# Learning minibinder design on a DUF4402 protein

The target is a DUF4402 domain-containing protein from Sphingomonadales.

Target sequence: MFLWKTLSVALRPTAAAIALLASGQAIAGPGNTHTTTGVADVTVVEPIGIQNVADLRFGRIVRPTTGGTLTISPAGAVTETGGVTGQSSTPQATNGRGPGAFAVFGDANRYFLIFMPNSTTISNGTANMQVNQFQTNPGAFGPFHRLNNAGYAPLLVGARLNVNANQAVGQYTGNFNVTVLYL

Starting minibinder: MKRRFSIYKDGKLLLELYFEDDKPIGVELHSKDVKYINIDPNDPSLFFKLNLDPDGEFYVKEEEID

Predicted starting complex, target first:
Amino acid sequence: MFLWKTLSVALRPTAAAIALLASGQAIAGPGNTHTTTGVADVTVVEPIGIQNVADLRFGRIVRPTTGGTLTISPAGAVTETGGVTGQSSTPQATNGRGPGAFAVFGDANRYFLIFMPNSTTISNGTANMQVNQFQTNPGAFGPFHRLNNAGYAPLLVGARLNVNANQAVGQYTGNFNVTVLYL
Amino acid sequence: MKRRFSIYKDGKLLLELYFEDDKPIGVELHSKDVKYINIDPNDPSLFFKLNLDPDGEFYVKEEEID
């Protein structure tokens, strides 16, 4: 007969959430009852991610009789010192030498920082070499890297290989961790 | 508008970065684990090195400041 059943509809669980929003309409009265509106908000963001695209590859060297270094820059430039001088000119496999490469993904135009270790060790199973002096390509503003309009940034990684006198022959491998952090 | 980013690793404050609008303007070191940071805004080729173990729990607190 009357329409008060439509008034009861506001008691749903979702209506309870709506009723909390409606309770933000403050009415001051002698009964000491106050009603106000709370605000809820959320921002959903793209998480930052990093994916290895290419390994840091020092390529092939001839075993030196004295100690030295081989440096690969983030741009792919090769520098030799000490006993390694002239020993890295040996033929390389296609793409056998070059900087490490990572793809960084996240929110468009956001700055991020990069953390890398001071050094790591590579091994052939019995002998070791140190890799240190990790470097990256320049950031958008000095050391600050920035994702582009598509939410992407390339990360190129160079380092220095330290080669001992009469370094044991073989294939050397090892790992290093890279951490990226949103600002 | 100025913003401060406070960077923590494993619950310890490492450094604070200062931005004005969309540009970095300064850095403050808060941990002996953070080596010298050489930032020259006039030379974009400078490499920013943080001499830290990359493994751990990082978080950033952003604040608007004067």

Nothing here is measured in an assay: all structures and effects on binding are a model's predictions.

## Design 1: L46V and F48K

If we introduce L46V and F48K into the starting binder, our first template, should we expect it to improve?

Prediction: No, expect a decline.

In one binder loop, leucine shrinks to valine and an aromatic ring gives way to a charged lysine. Neither version has a reliable placement on the target, so contacts cannot explain the decline. We keep the template until a design surpasses it.

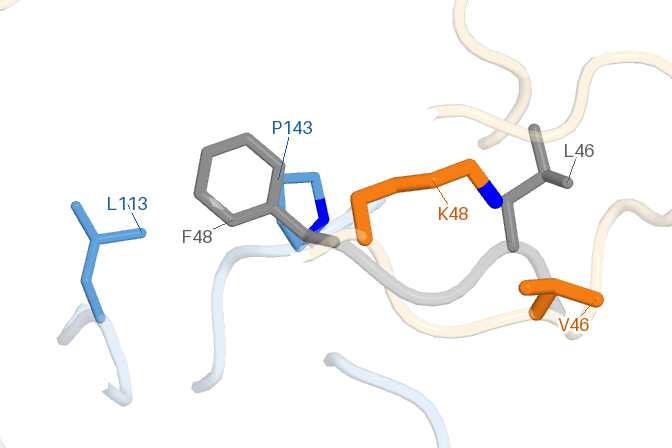
F48K and L46V are shown with target L113 and P143, with old side chains gray, new ones orange and target residues blue. Dashes in these pictures mark polar contacts in a single prediction; the discussion ignores those that don't recur across predictions.

## Design 2: I7E, F47T and L50I

Does the I7E, F47T and L50I variant gain or lose affinity compared with the template?

Prediction: It loses affinity.

The binder's first strand acquires a charge, loop position 47 loses its ring, and strand position 50 branches closer to the backbone. Losing hydrophobic surface may hurt, but the binding geometry remains uncertain.

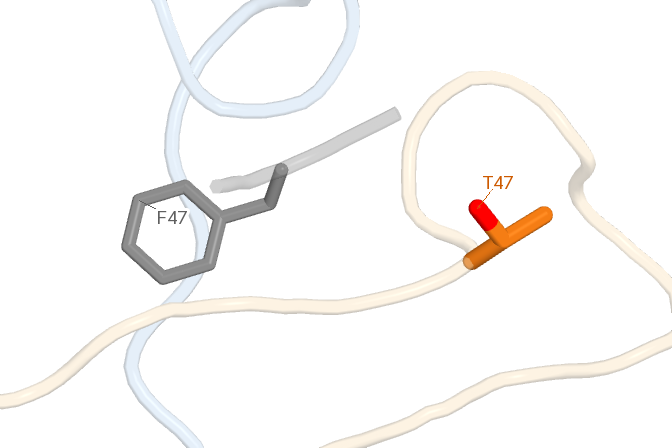
F47T is shown on superposed binders, with no target residue near enough to draw.

## Design 3: P24Y, S45M and L52V

What affinity change should we expect from P24Y, S45M and L52V?

Prediction: A decrease.

Tyrosine replaces a rigid proline in the binder's third strand, while one loop side chain grows and another shrinks. Without a dependable complex, the cause stays open.

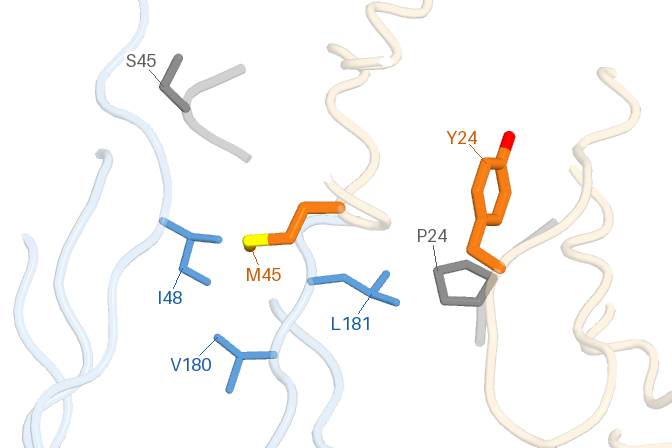
S45M and P24Y are overlaid beside target I48, V180 and L181.

## Design 4: F5I and V60M

For binding, is F5I with V60M an improvement or a regression?

Prediction: A regression.

Both binder strand positions stay hydrophobic but change shape. The model cannot settle where the binder sits, so we cannot tell which change matters.

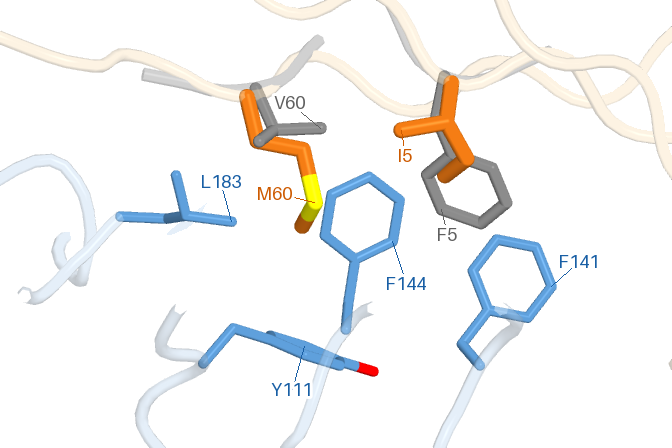
V60M and F5I are overlaid near target Y111, F141, F144 and L183.

## Design 5: F48K and L50P

Can we order F48K with L50P and expect to keep binding?

Prediction: No, binding likely drops.

Lysine adds charge to a binder loop, and proline removes a backbone hydrogen-bond donor from the fifth strand. Proline often disrupts strands, although no trustworthy contacts support that explanation here.

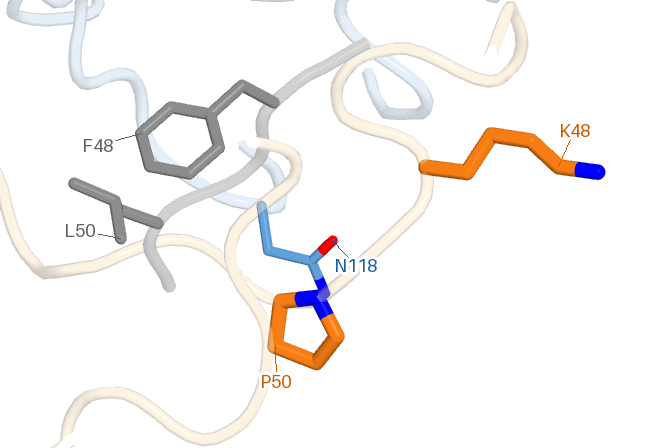
L50P and F48K are overlaid near target N118.

## Design 6: L17Y, L50Y and N51A

Do L17Y, L50Y and N51A make the binder less effective?

Prediction: Yes, less effective.

Two strand leucines become bulky tyrosines, and binder position 51 loses its polar amide. The binding mode is still unresolved and offers no explanation.

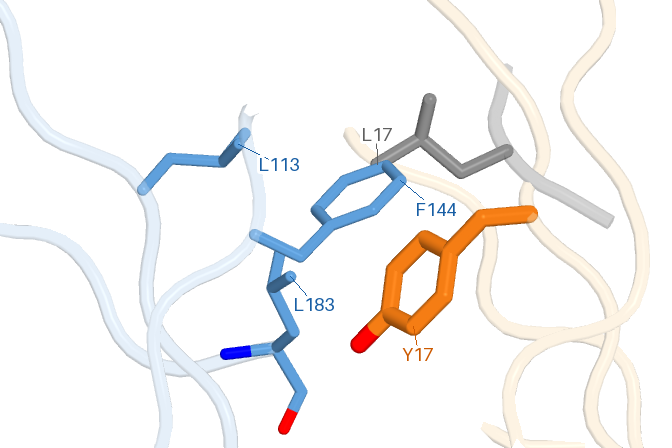
L17Y is shown with target L113, F144 and L183.

## Design 7: F5H and L46Q

If we introduce F5H and L46Q, should we expect an improvement?

Prediction: No, expect a decline.

Both substitutions make the binder more polar, one in a strand and one in a loop. That could weaken hydrophobic packing, but there is no firm interface to check.

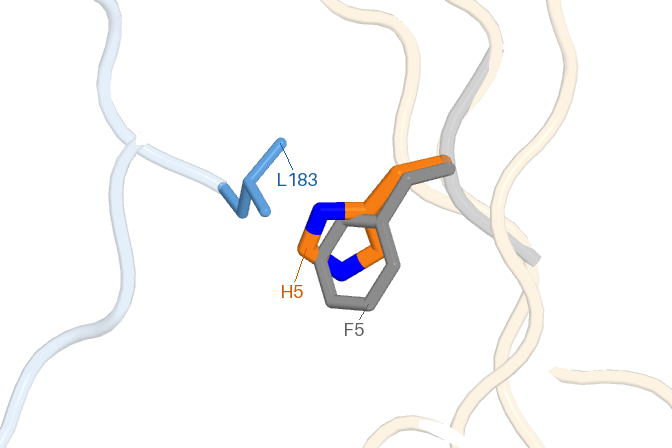
F5H is shown beside target L183.

## Design 8: F47I and V60I

Does F47I with V60I gain or lose affinity against the template?

Prediction: Neither; affinity is about conserved.

Isoleucine keeps both the binder's loop site and its sixth-strand site hydrophobic. A tie between two uncertainly placed binders says little about either position, and the template stays.

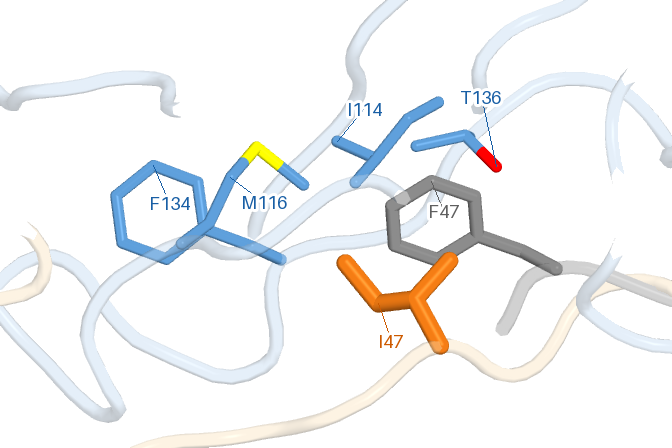
F47I is overlaid near target I114, M116, F134 and T136.

## Design 9: P24I and F48T

What is the expected affinity change for P24I with F48T?

Prediction: A decrease.

The binder trades a strand proline for isoleucine and a loop phenylalanine for small, polar threonine. Its position on the target is too doubtful to reveal a cause.

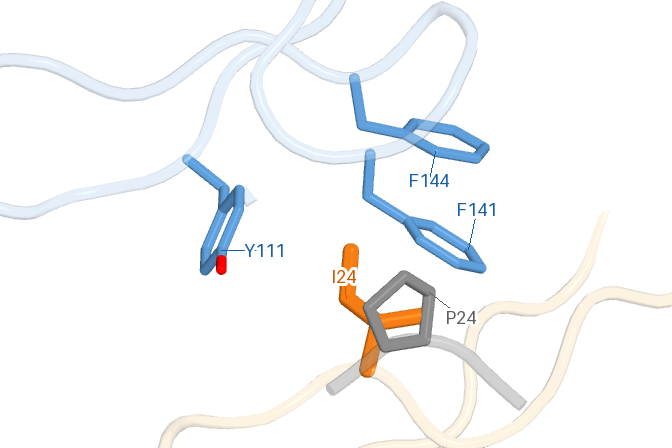
P24I is shown with target Y111, F141 and F144.

## Design 10: L17V and K35E

Is L17V with K35E an improvement or a regression in binding?

Prediction: An improvement.

The binder now takes a well-defined position. Its V17, in the second strand, rests against target F144, while E35, in the fourth, grazes target N118. Either the smaller hydrophobic side chain or the charge reversal could be responsible. Both substitutions enter the template.

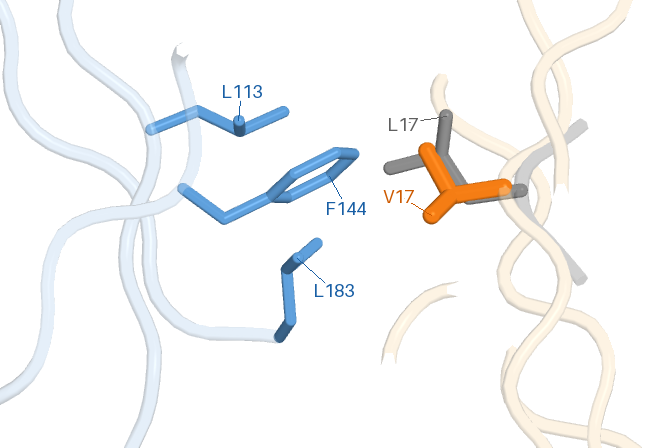
L17V is shown with target L113, F144 and L183.

## Design 11: L50F

Can we order L50F without expecting to lose binding?

Prediction: Yes, binding should improve.

In the binder's fifth strand, L50 only brushes target I114 and F115, whereas F50 packs against F115. This lone substitution earns the credit, probably because a broad ring meets the target's aromatic side chain more fully. F50 joins the template.

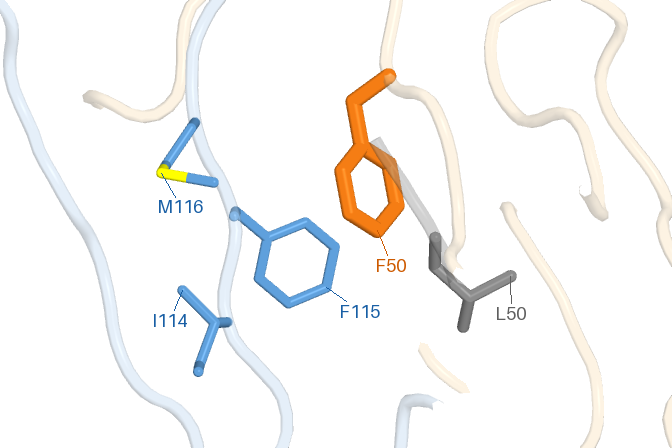
L50F is overlaid beside target I114, F115 and M116.

## Design 12: L46K, F48K and F50P

Do L46K, F48K and F50P render the binder less effective?

Prediction: Yes, less effective.

Binder L46 skims target G142, and F48 lies against target L113 and P143; neither lysine holds a stable contact. P50 still meets target F115, though without an aromatic ring.

The binder shifts, bringing its I37 and F47 onto target P143 and its K49 onto target M116. These gains apparently fail to offset lost hydrophobic packing or a strand strained by proline.

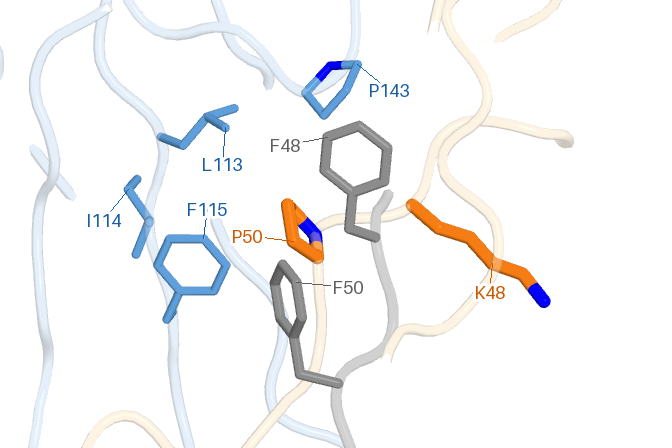
F50P and F48K are overlaid near target L113, I114, F115 and P143.

## Design 13: V17L and N51Y

If we introduce V17L and N51Y, should the binder improve?

Prediction: No, expect a decline.

Locally, both look useful. Binder L17 keeps target F144 and adds L113 and L183. Binder Y51 keeps target N118 and reaches F134, hydrogen-bonding to its backbone.

Elsewhere, however, binder I7 loses target L183, and binder P24 loses target Y111. Those losses may outweigh the gains, though we cannot blame either substitution alone.

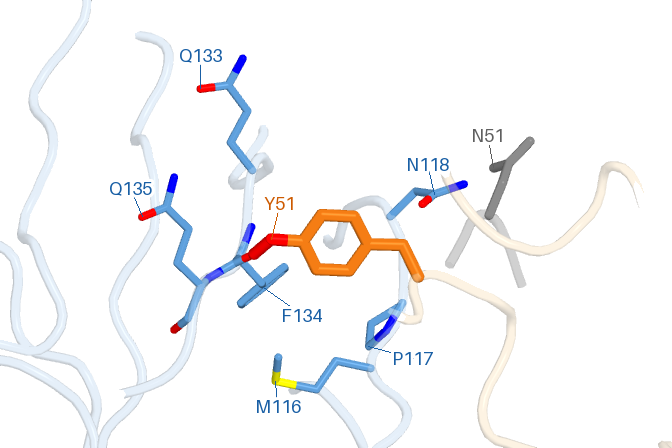
N51Y is overlaid near target M116, N118, F134 and Q135.

## Design 14: I39P, F48K and N51Y

Does the I39P, F48K and N51Y variant gain or lose affinity?

Prediction: It gains a great deal of affinity.

Binder loop residue I39 has no lasting contact, but P39 sits against target Q135. Y51 again adds packing and a hydrogen bond at target F134. K48 gives up phenylalanine's packing on target L113 and P143, only glancing off the latter.

Binder E35 now hydrogen-bonds to target N118, binder Y36 meets target P143, and binder I7 moves from target L183 to F115. Binder P54 and F58 lose target M116 and L181, respectively.

Proline may stiffen its loop in a shape that suits these contacts, but no substitution is isolated. All three enter the template, including two that also appear in losing combinations.

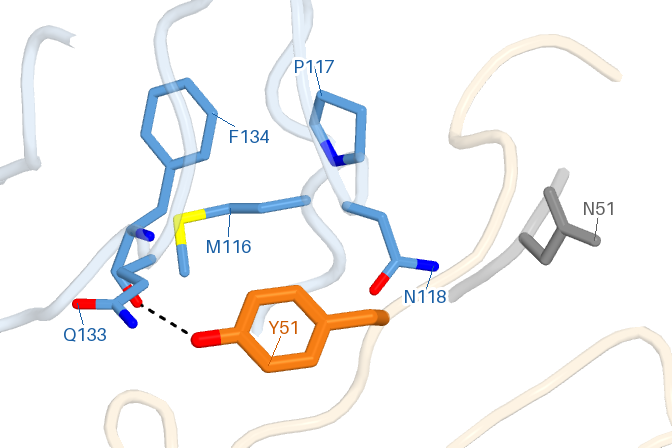
N51Y is overlaid near target M116, P117, N118, Q133 and F134.

## Design 15: V17L and K49S

What affinity change do we expect from V17L with K49S?

Prediction: An increase.

Binder V17 already touches target F144 and L183, and the longer leucine also reaches L113. In the fifth strand, K49S sacrifices packing and a hydrogen bond with target T136 for a faint contact with M116.

Target M116 also gains a backbone-to-backbone hydrogen bond with binder F50 and packing from binder Y51 and P54. The smaller serine may let the strands pair more closely. Both substitutions enter the template; compared with design 13, this suggests that the value of L17 depends on its surroundings.

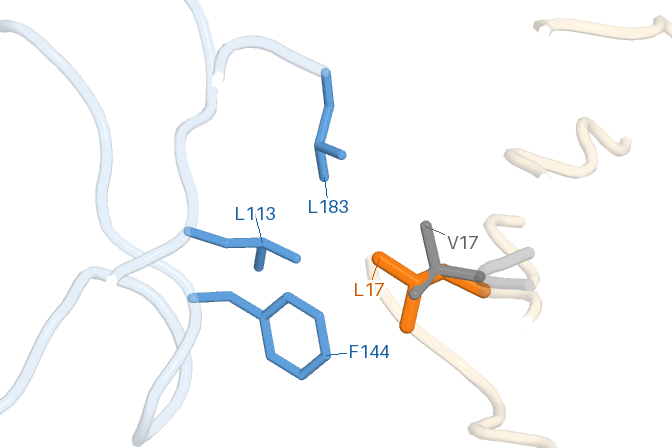
V17L is shown with target L113, F144 and L183.

## Design 16: F47L

For binding, is F47L an improvement or a regression over the template?

Prediction: A large regression.

Binder F47 nestles against the target loop at N137, P138, G142 and P143. Leucine keeps only P143 and adds F144. Binder F50 and Y51 lose their links to target M116, and binder D40 loses target Q133, although binder P54 gains target F115.

The ring seems to anchor this interface in a way the smaller leucine cannot. We keep F47.

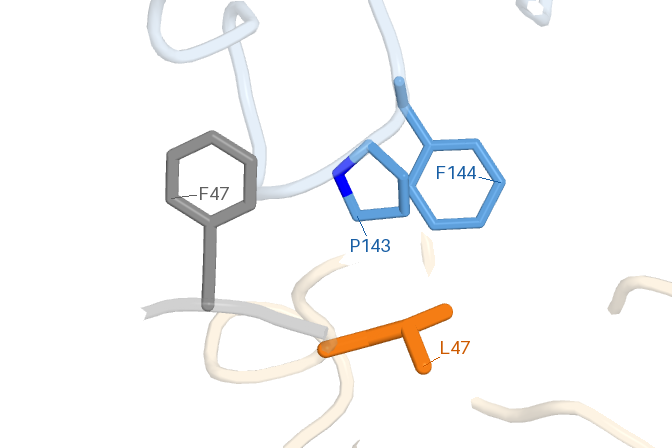
F47L is overlaid beside target P143 and F144.

## Design 17: F5W, F47Y and F58Y

Can we order F5W, F47Y and F58Y and expect binding to hold?

Prediction: No, binding likely drops sharply.

In the template, binder F5 meets target L183, F47 fits the target loop, and F58 covers target F115, T179 and L181. With a larger ring at the first site and hydroxyls at the others, the binder can no longer be placed reliably. Crowding or buried polar groups may be responsible, but the effects are inseparable.

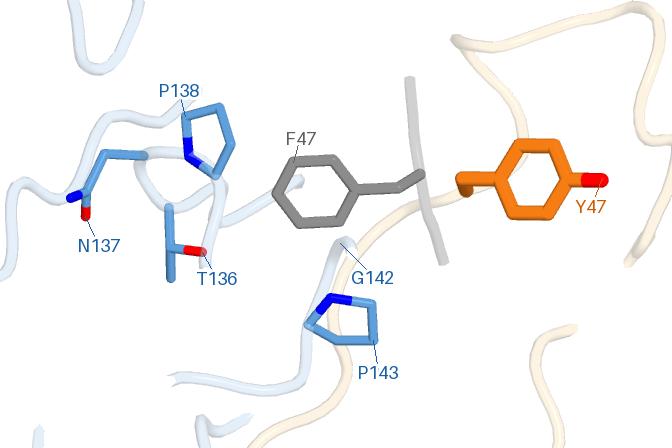
F47Y is overlaid near target T136, N137, P138, G142 and P143.

## Design 18: L17F, D22K and E35K

Do L17F, D22K and E35K make the binder less effective?

Prediction: Yes, far less effective.

Binder L17 fits among target L113, F144 and L183. Binder loop residue D22 forms a salt bridge with target R146 and a backbone hydrogen bond to Y111, while binder E35 bonds to target N118.

The variant has no convincing binding mode. Lysine could repel target R146, the N118 bond could be lost, or phenylalanine could overfill its site. The template stays.

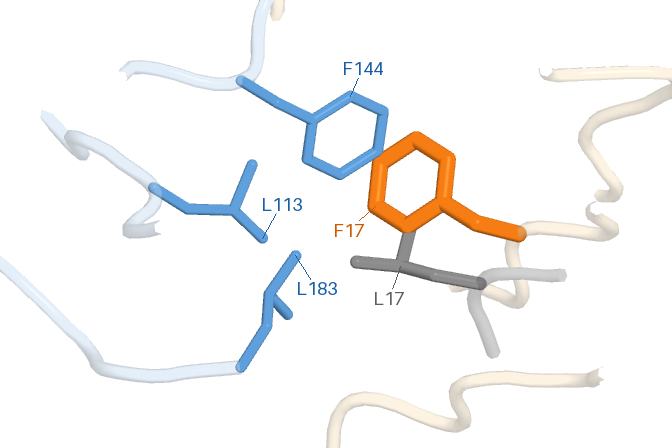
L17F is shown with target L113, F144 and L183.

## What the predictions favor

The best overall is design 15, predicted to bind far better than the start through a confidently modelled interface. It carries K35E, I39P, F48K, K49S, L50F and N51Y, with L17 restored.

Final sequence: MKRRFSIYKDGKLLLELYFEDDKPIGVELHSKDVEYINPDPNDPSLFKSFYLDPDGEFYVKEEEID

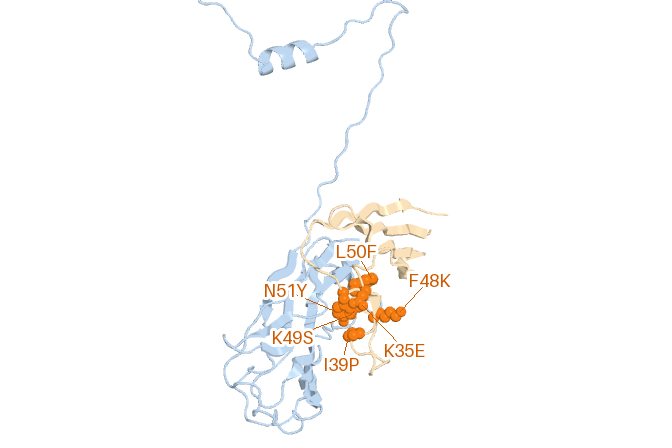
The final complex shows the target in pale blue, the binder in pale orange and side chains changed from the start as orange spheres.

The predictions favor a hydrophobic binder sheet covering target L113, F115, F144, L181 and L183. Binder F5, I7, L17, F19, F50, F58 and V60 supply it, with F50 outperforming leucine in a direct comparison. Beside the sheet, binder F47 holds the target loop from N137 to P143, where leucine is a poor replacement.

Polar contacts appear to align that surface. The backbones of binder F50 and L52 pair with target M116, and binder Y51 bonds to the backbone of target F134. Acidic binder residues D22, E35 and D55 meet target R146, N118 and N177, respectively. A rigid P39 and a small S49 also suit the binder, though only as tested in combinations.

The predictions disfavor shrinking binder F47 once this interface has formed. With less certainty about individual causes, they also disfavor proline at binder position 50, aromatic rings at 17, larger or more polar replacements for the contacting phenylalanines, and positive charges at 22 and 35.